Q: The target is TssJ, a type VI secretion system lipoprotein from an unclassified Vibrio.

Target sequence: MKNLFIGVVLSLSLSSCGFFSDEVPPKLTLKIHAQKNINPNVNGEASPLELRVYQLSDNDAFNQASFLQLYDDDQGALKSGLVSTRHLPSILPGEYRVKAFPISLETRYIAVVGSFANYREAKSKAIYKIKQLGLVTVHVSIDGLNISISGAEEE

Starting minibinder sequence: MSRKEWLELQLLFRSPETGEPFFVDELIQSPSDAGKSIRKAEREIMEKFKLKKLDLIRARIKPPD

Here is the predicted structure of the unmutated complex.
């Protein structure tokens, strides 16, 4: 009910706003699961992984940016598409963590970047397109040198 | 009239079976929502990790910044 009503509001009728009085603000919940083998150092030992979470209005700049461009200057790399940036405390090997954030109305994508020590071999970036704005839950999975993101229904 | 602000609910769970901690930082609209949020988080962790028991070690509600 709450989430599918957006299309009607956007069409033309602003005078019908009484139907939205009880809406819950948009929220993102990240469910983060790191395997025990994540982010191996030069000795092959798993190590903590720094994470950044981006809210984006479009995906073009993020898809084109390298890890190093994002690491060095994510505002410069994402400029017109960047809605917000959140730095998370490092995720430990084997950790499961849940973290929630407010979602901005212009957000269309949730992206994550892991600062892997072996960034040359790592899949450091992942992006998820929001299906509908509202209460959004995503799974962030970290396995070895790979980070991925998917909707809650896609575990 | 009323402002809709989020409160942060900070939870720490621990499995007595494995000793593993689980950190949950959730957003709730009021302190009265904490119980429901705690039960949901507990169930989801127990289901995901196939745990028979999960202890709540700490629950704190942090005001907005």
């Amino acid at each position: 009910m709450k989430n599918l009503f957006i299309g009607v509001v956007l069409s033309l009728s602003l005078s019908s706003c009484g139907f939205f009085s009880d809406e819950v603000p948009p929220k993102l919940t990240l469910k983060i699961h790191a395997q025990k083998n994540i982010n191996p150092n030069v000795n092959g030992e798993a190590s903590p992984l720094e994470l950044r979470v981006y809210q984006l209005s479009d995906n073009d700049a993020f898809n084109q940016a390298s890890f190093l461009q994002l690491y060095d200057d994510d505002q410069g790399a994402l400029k017109s598409g960047l809605v917000s940036t959140r730095h998370l405390p490092s995720i430990l090997p084997g950790e499961y963590r849940v973290k929630a954030f407010p979602i901005s109305l212009e957000t269309r994508y949730i992206a994550v970047v892991g600062s892997f020590a072996n960034y040359r071999e790592a899949k450091s970036k992942a992006i998820y397109k929001i299906k509908q704005l509202g209460l959004v839950t995503v799974h962030v999975s970290i396995d070895g040198l790979n980070i991925s993101i998917s909707g809650a229904e896609e575990e | 009239m009323s402002r809709k602000e989020w409160l942060e609910l900070q939870l720490l769970f621990r499995s007595p079976e494995t000793g593993e901690p689980f950190f949950v930082d959730e957003l709730i609209q009021s302190p009265s929502d904490a119980g429901k949020s705690i039960r949901k988080a507990e169930r989801e962790i127990m289901e995901k990790f196939k745990l028979k028991k999960l202890d709540l070690i700490r629950a704190r509600i942090k005001p907005p910044d």

A: All structures and binding effects discussed here are computed, not measured.

Q: The first design makes p.Glu20Ser and p.Leu27Ile in the binder's second strand. Glu20 has no steady target contact, while Leu27 hydrogen-bonds through its backbone to target Lys27 and nestles against Lys27, Ala100, Phe101 and Pro102. Does this improve binding?

A: No, predicted binding is far worse, and no reliable pose emerges. Isoleucine branches nearer the backbone and may fit leucine's niche poorly, though p.Glu20Ser could contribute.

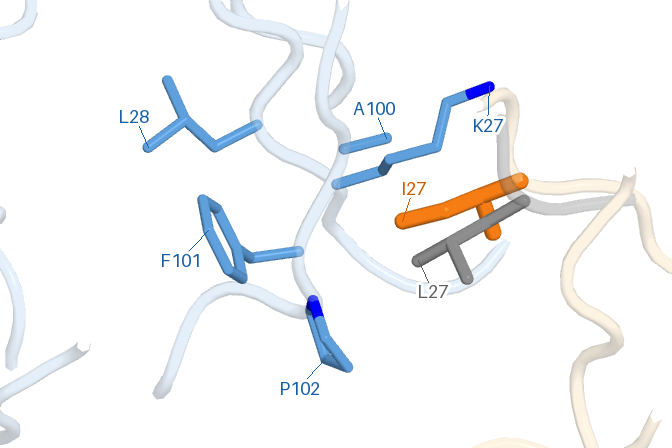
Binder p.Leu27Ile laid onto the earlier pose, with the old side chain gray, the new one orange, and target Lys27, Leu28, Ala100, Phe101 and Pro102 blue. Dashes in these pictures mark polar contacts in a single prediction; the text follows the consensus of the predictions, so the two can differ.

Q: Binder Asp25 makes backbone hydrogen bonds with target Val98 and Ala100 and a salt bridge with Lys99. The binder's helical Lys48 rests on target His33 and Tyr96. Are p.Asp25Glu and p.Lys48Gly favourable?

A: No, they are predicted to be unfavourable. Glu25 keeps aspartate's contacts and binder Glu26 gains a hydrogen bond to target Thr29, but Gly48 loses touch. That lost packing, with glycine's tendency to loosen helices, is the likelier cause.

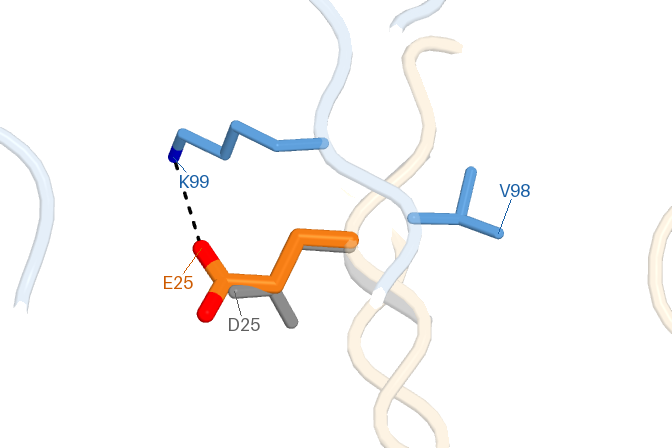
Binder p.Asp25Glu beside target Val98 and Lys99.

Q: Binder Val24, in the second strand, touches target Val98, and the helical Phe49 lies against target His33 and Tyr96. What do p.Val24Met and p.Phe49Met do to affinity?

A: They lower predicted affinity sharply. Met24 still meets target Val98, but Met49 reaches only Tyr96. Binder Ile45 also loses target Tyr96, and binder Glu26 its salt bridge to target Lys27. Flexible methionines may hold this surface less firmly.

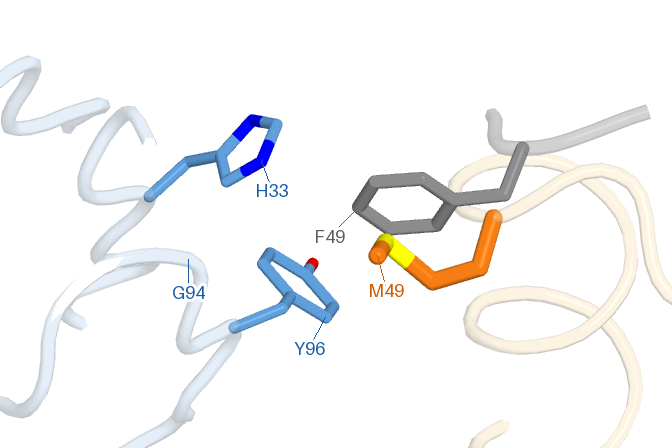
Binder p.Phe49Met with target His33, Gly94 and Tyr96.

Q: The binder's loop residue Lys4 touches target Pro25, and its strand residue Phe22 touches target Tyr96. How does a design with p.Lys4Ile and p.Phe22Tyr stack up against the running best?

A: Roughly level in predicted binding, so the starting design stays. Tyr22 keeps the contact with target Tyr96, while Ile4 only grazes Pro25, suggesting that the lysine's packing matters little.

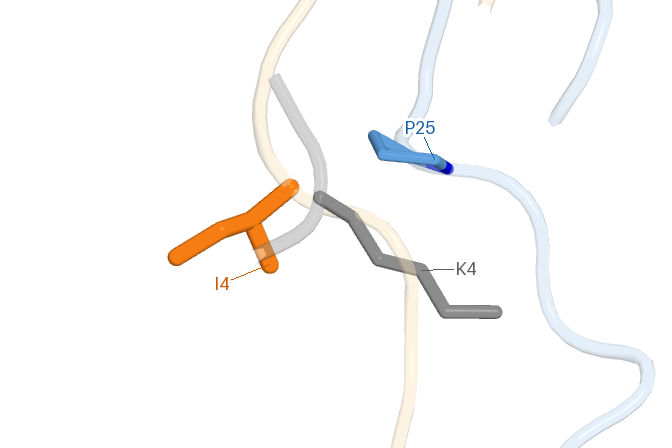
Binder p.Lys4Ile near target Pro25, with the old binder laid onto the new pose.

Q: Trp6, in a binder loop, spans target Val24, Pro25, Lys27 and Pro102, and the helical Ile45 meets target Tyr96. Does binding rise after p.Trp6Val and p.Ile45Val?

A: No, it falls steeply in the prediction, leaving no dependable pose. Both substitutions shrink hydrophobic contacts, and valine probably cannot cover the proline-rich patch as tryptophan's broad ring does.

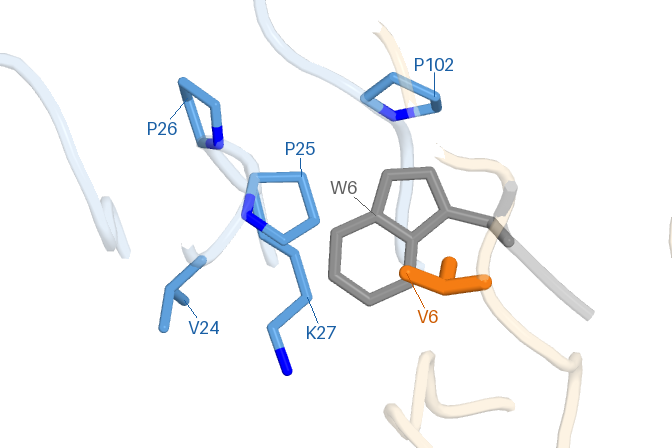
Binder p.Trp6Val with target Val24, Pro25, Pro26, Lys27 and Pro102.

Q: Glu8, in the binder's first strand, has no steady target contact, while the helical Glu44 forms a salt bridge with target Lys31. Could p.Glu8Lys and p.Glu44Arg weaken the interaction?

A: Yes, they are expected to weaken it greatly, and the binder finds no convincing placement. Both reverse a negative charge, which plausibly suits this lysine-rich target face badly.

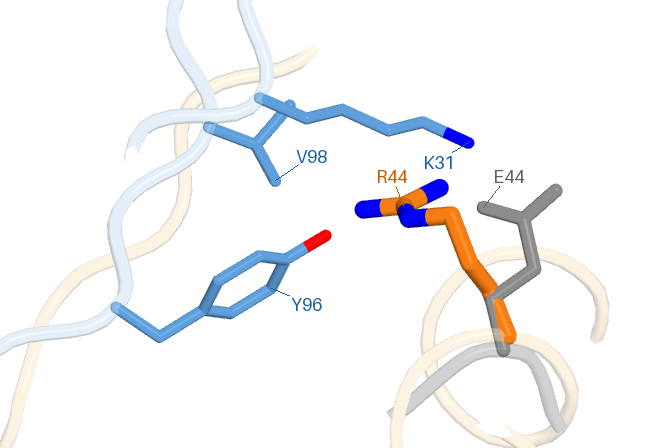
Binder p.Glu44Arg laid onto the earlier pose, near target Lys31, Tyr96 and Val98.

Q: Binder Lys4 touches target Pro25, and Pro64, in the binder's terminal loop, has no steady contact. Do p.Lys4Gly and p.Pro64Leu improve binding?

A: Yes, predicted binding improves, and both are carried forward in the new running best. Gly4 hardly meets target Pro25, but Leu64 settles against target Pro102, and binder Glu26 gains a hydrogen bond to target Thr29. The added hydrophobic contact is a plausible reason, though neither substitution is tested alone.

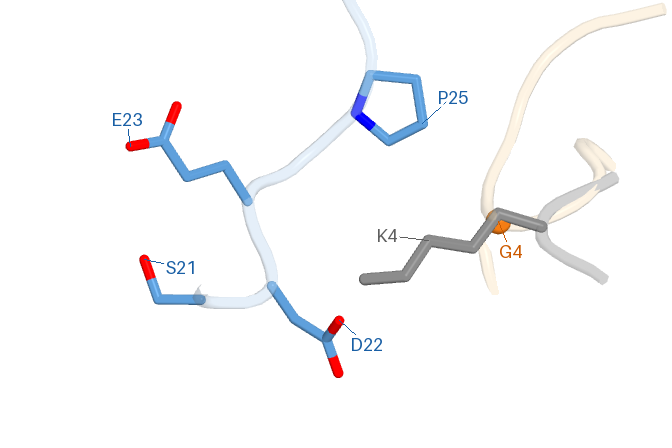
Binder p.Lys4Gly near target Ser21, Asp22, Glu23 and Pro25.

Q: Binder Gly4 grazes target Pro25, and Asp25 pairs with the target strand at Val98 and Ala100 while bridging to Lys99. Are p.Gly4Arg and p.Asp25Tyr favourable?

A: No, they are strongly unfavourable in the prediction. The pose changes: Arg4 has no steady contact, and Tyr25 lies against target Pro48, Glu50 and Ser115, hydrogen-bonding to Glu50 and the Ser115 backbone. Losing the acid facing target Lys99 may unseat the binder.

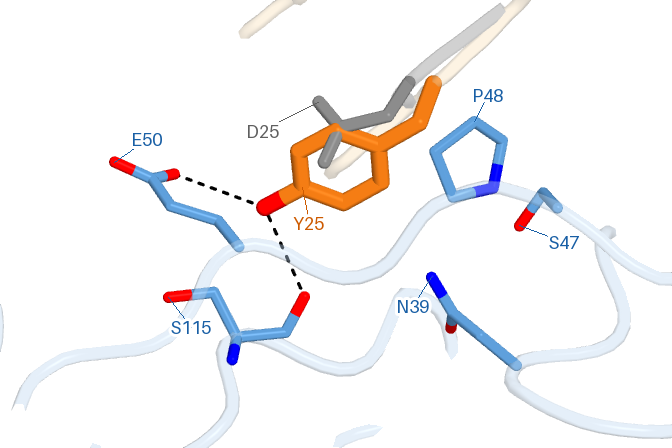
Binder p.Asp25Tyr with target Asn39, Ser47, Pro48, Glu50 and Ser115, the old binder laid onto the new pose.

Q: What do p.Asp25Val and p.Ile45Ala do to affinity, given that binder Asp25 holds target Val98, Lys99 and Ala100, and binder Ile45 touches target Tyr96?

A: They lower computed affinity greatly. The binder shifts again, with Val25 against target Pro48 and Glu50 and Ala45 out of contact. Glutamate at 25 keeps the original contacts while both uncharged replacements lose them, suggesting that the charge helps position the binder.

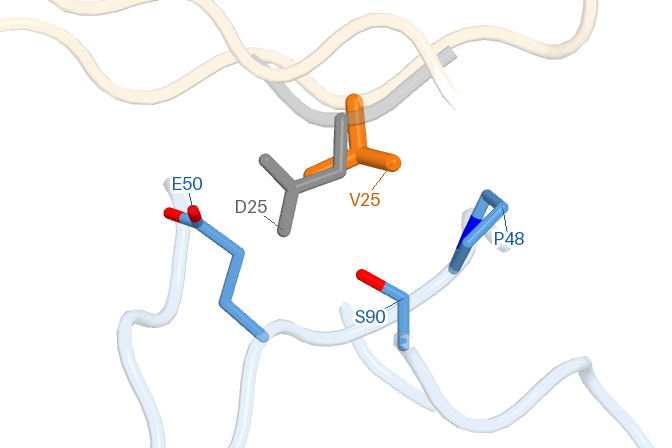
Binder p.Asp25Val with target Pro48, Glu50 and Ser90, the old binder laid onto the new pose.

Q: Binder Trp6 covers target Val24, Pro25, Lys27 and Pro102, and binder Leu27 fits against target Lys27 and Ala100 through Pro102. How does a design with p.Trp6Leu and p.Leu27Tyr compare with the running best?

A: Far behind in predicted binding, with no trustworthy pose. Leucine may be too small at 6, as valine may be, and tyrosine too bulky at 27. Either could suffice.

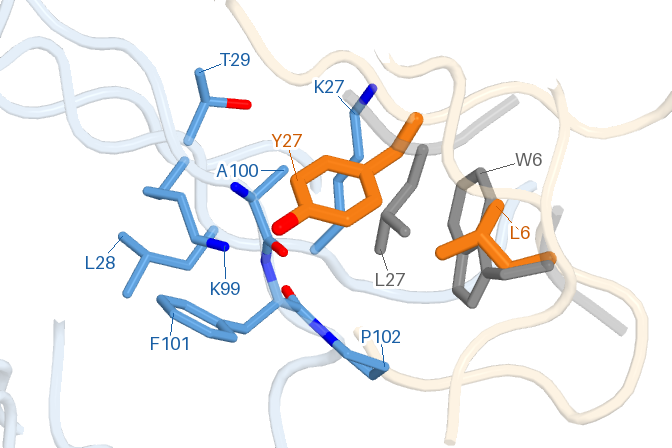
Binder p.Leu27Tyr and p.Trp6Leu laid onto the earlier pose, with target Lys27 through Thr29 and Lys99 through Pro102.

Q: The binder's loop residue Arg3 brushes target Pro25, and Phe49 contacts target His33 and Tyr96. Does binding rise after p.Arg3Asn and p.Phe49Leu?

A: No, it is predicted to fall, even though binder Glu8 gains a salt bridge with target Lys99. Asn3 still brushes Pro25. Leu49, like methionine, keeps target Tyr96 but loses His33, so reaching both may take an aromatic ring.

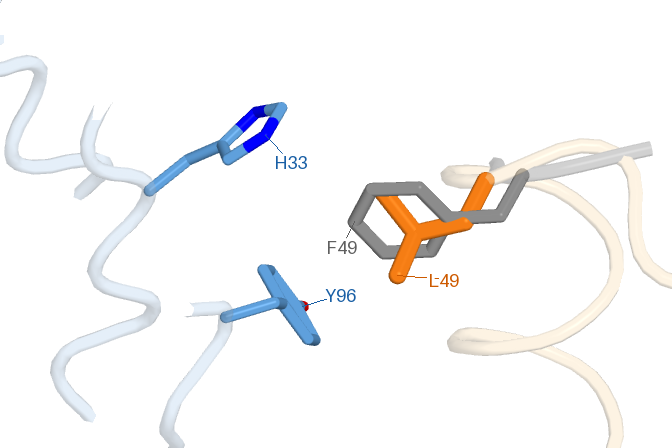
Binder p.Phe49Leu with target His33 and Tyr96.

Q: Binder Glu26 forms a salt bridge with target Lys27 and a hydrogen bond with Thr29, while binder Phe49 rests on target His33 and Tyr96. Could p.Glu26Ile and p.Phe49Gln weaken the interaction?

A: Yes, a large weakening is predicted, and the pose becomes uncertain. Isoleucine cannot make glutamate's polar bonds, and glutamine is probably a poor substitute for a ring among rings.

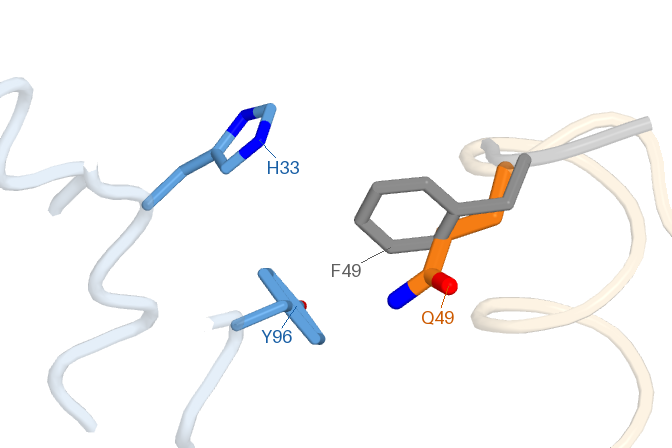
Binder p.Phe49Gln laid onto the earlier pose, near target His33 and Tyr96.

Q: Binder Glu26 engages target Lys27 and Thr29, and binder Glu44 pairs with target Lys31. Do p.Glu26Gln and p.Glu44Asp improve binding?

A: No, modelled binding is much worse, with no reliable placement. Glutamine keeps the length but drops the charge, and aspartate keeps the charge but shortens the reach. These salt bridges may need both, though the effects cannot be separated.

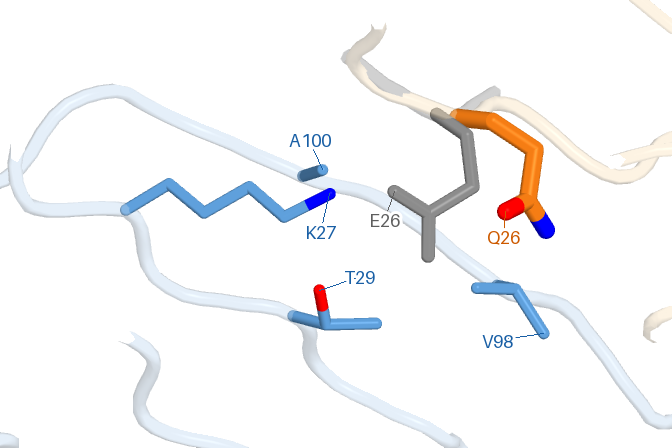
Binder p.Glu26Gln laid onto the earlier pose, with target Lys27, Thr29, Val98 and Ala100.

Q: Binder Phe22 touches target Tyr96, and the binder's loop residue Gln29 touches target Val24. Are p.Phe22Ile and p.Gln29Gly favourable?

A: They are predicted to be neutral, so the running best stands. Ile22 still meets target Tyr96, Gly29 loses contact, and binder Glu8 gains a salt bridge with target Lys99. Position 22 seems content with various sizeable hydrophobic side chains.

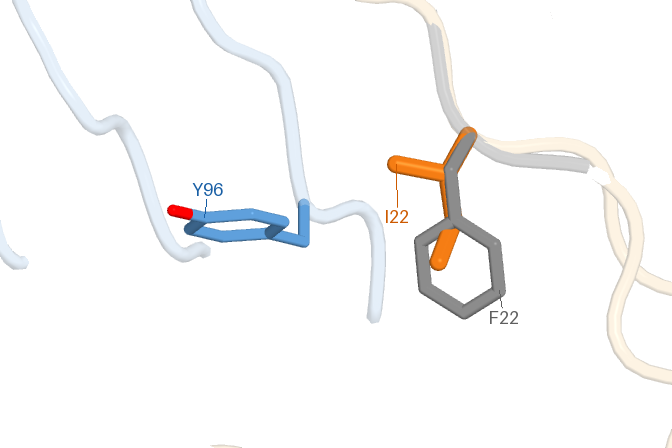
Binder p.Phe22Ile beside target Tyr96.

Q: Binder Phe23 makes a backbone hydrogen bond with target Val98, and the helical Ala41 has no steady contact. What do p.Phe23Tyr and p.Ala41His do to affinity?

A: They raise predicted affinity, and both join the running best. Tyr23 keeps the backbone bond and His41 now reaches target Val98, although binder Glu26 loses its hydrogen bond to target Thr29. Histidine may fill space that alanine leaves empty, but tyrosine could share the credit.

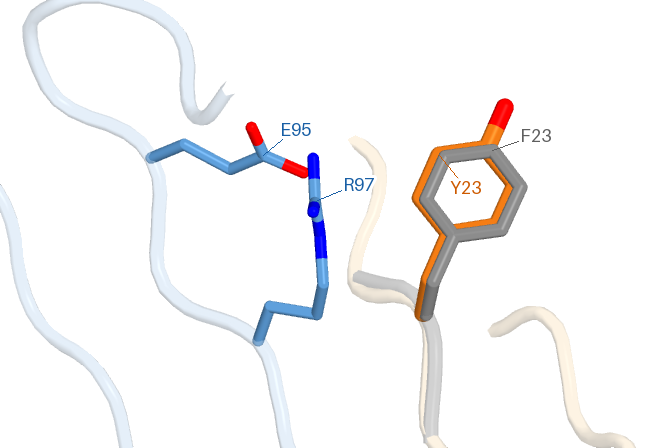
Binder p.Phe23Tyr near target Glu95 and Arg97.

Q: Binder Glu26 bridges to target Lys27, and binder Leu27 sits against target Lys27, Ala100, Phe101 and Pro102. How does a design with p.Glu26Pro and p.Leu27Ile stack up against the running best?

A: Far behind, by prediction, and without a dependable pose. Proline removes the charge and probably distorts the pairing strand, while isoleucine may again fit poorly.

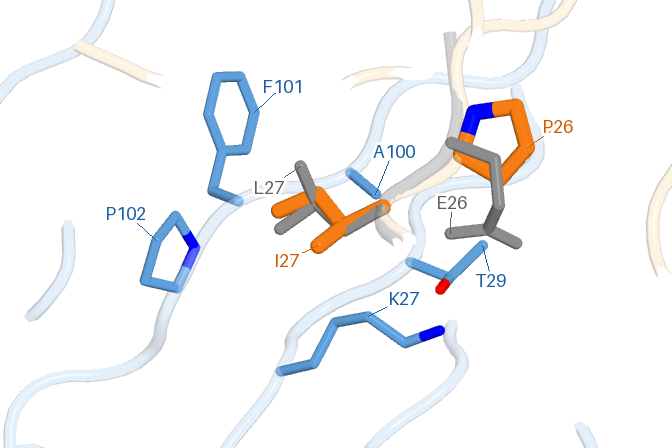
Binder p.Leu27Ile and p.Glu26Pro laid onto the earlier pose, with target Lys27, Thr29, Ala100, Phe101 and Pro102.

Q: Binder His41 touches target Val98, and binder Phe49 touches target His33 and Tyr96. Does binding rise after p.His41Asp and p.Phe49Val?

A: No, computed binding falls sharply, and no convincing pose remains. Aspartate would put a charge beside hydrophobic target Val98, and valine is likely too short to replace the phenylalanine ring.

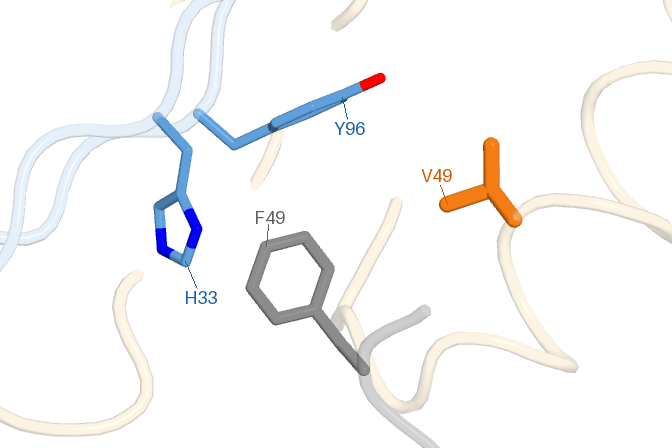
Binder p.Phe49Val laid onto the earlier pose, near target His33 and Tyr96.

Q: Which design is best overall?

A: The one carrying p.Lys4Gly, p.Phe23Tyr, p.Ala41His and p.Pro64Leu. It is predicted to bind far better than the starting design, with a confidently modelled interface.

Its sequence: MSRGEWLELQLLFRSPETGEPFYVDELIQSPSDAGKSIRKHEREIMEKFKLKKLDLIRARIKPLD

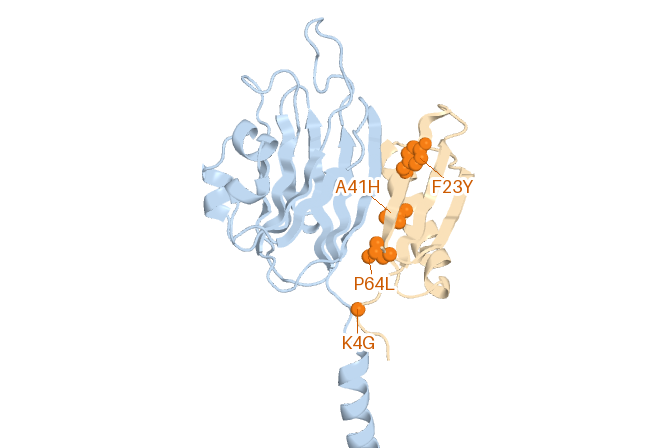
The whole final complex, with the target pale blue, the binder pale orange, and side chains that differ from the start as orange spheres.

Q: What does this target want from a binder?

A: The predictions favour a binder strand that pairs, through positions 23 and 25, with the target backbone at Val98 and Ala100. Around it they favour acids facing the target's lysines: Asp25 for Lys99, Glu26 for Lys27 and Glu44 for Lys31. Binder Lys40 remains near target Lys31, a possible repulsion left untested.

They also favour hydrophobic cover on either side. Binder Trp6, Leu27 and Leu64 gather around target Pro102, while Ile45, Lys48 and the aromatic Phe49 lie over target Tyr96, with the latter two reaching His33. Between these patches, binder Val24 and His41 cover target Val98. Binder positions 4, 22 and 29 appear more tolerant.

Because substitutions come in pairs, each preference is an inference. Still, the predictions argue against neutralising or reversing those acids, shortening Glu44, shrinking Trp6 or Ile45, reshaping Leu27, removing the ring at 49, or placing proline in the pairing strand or glycine at 48.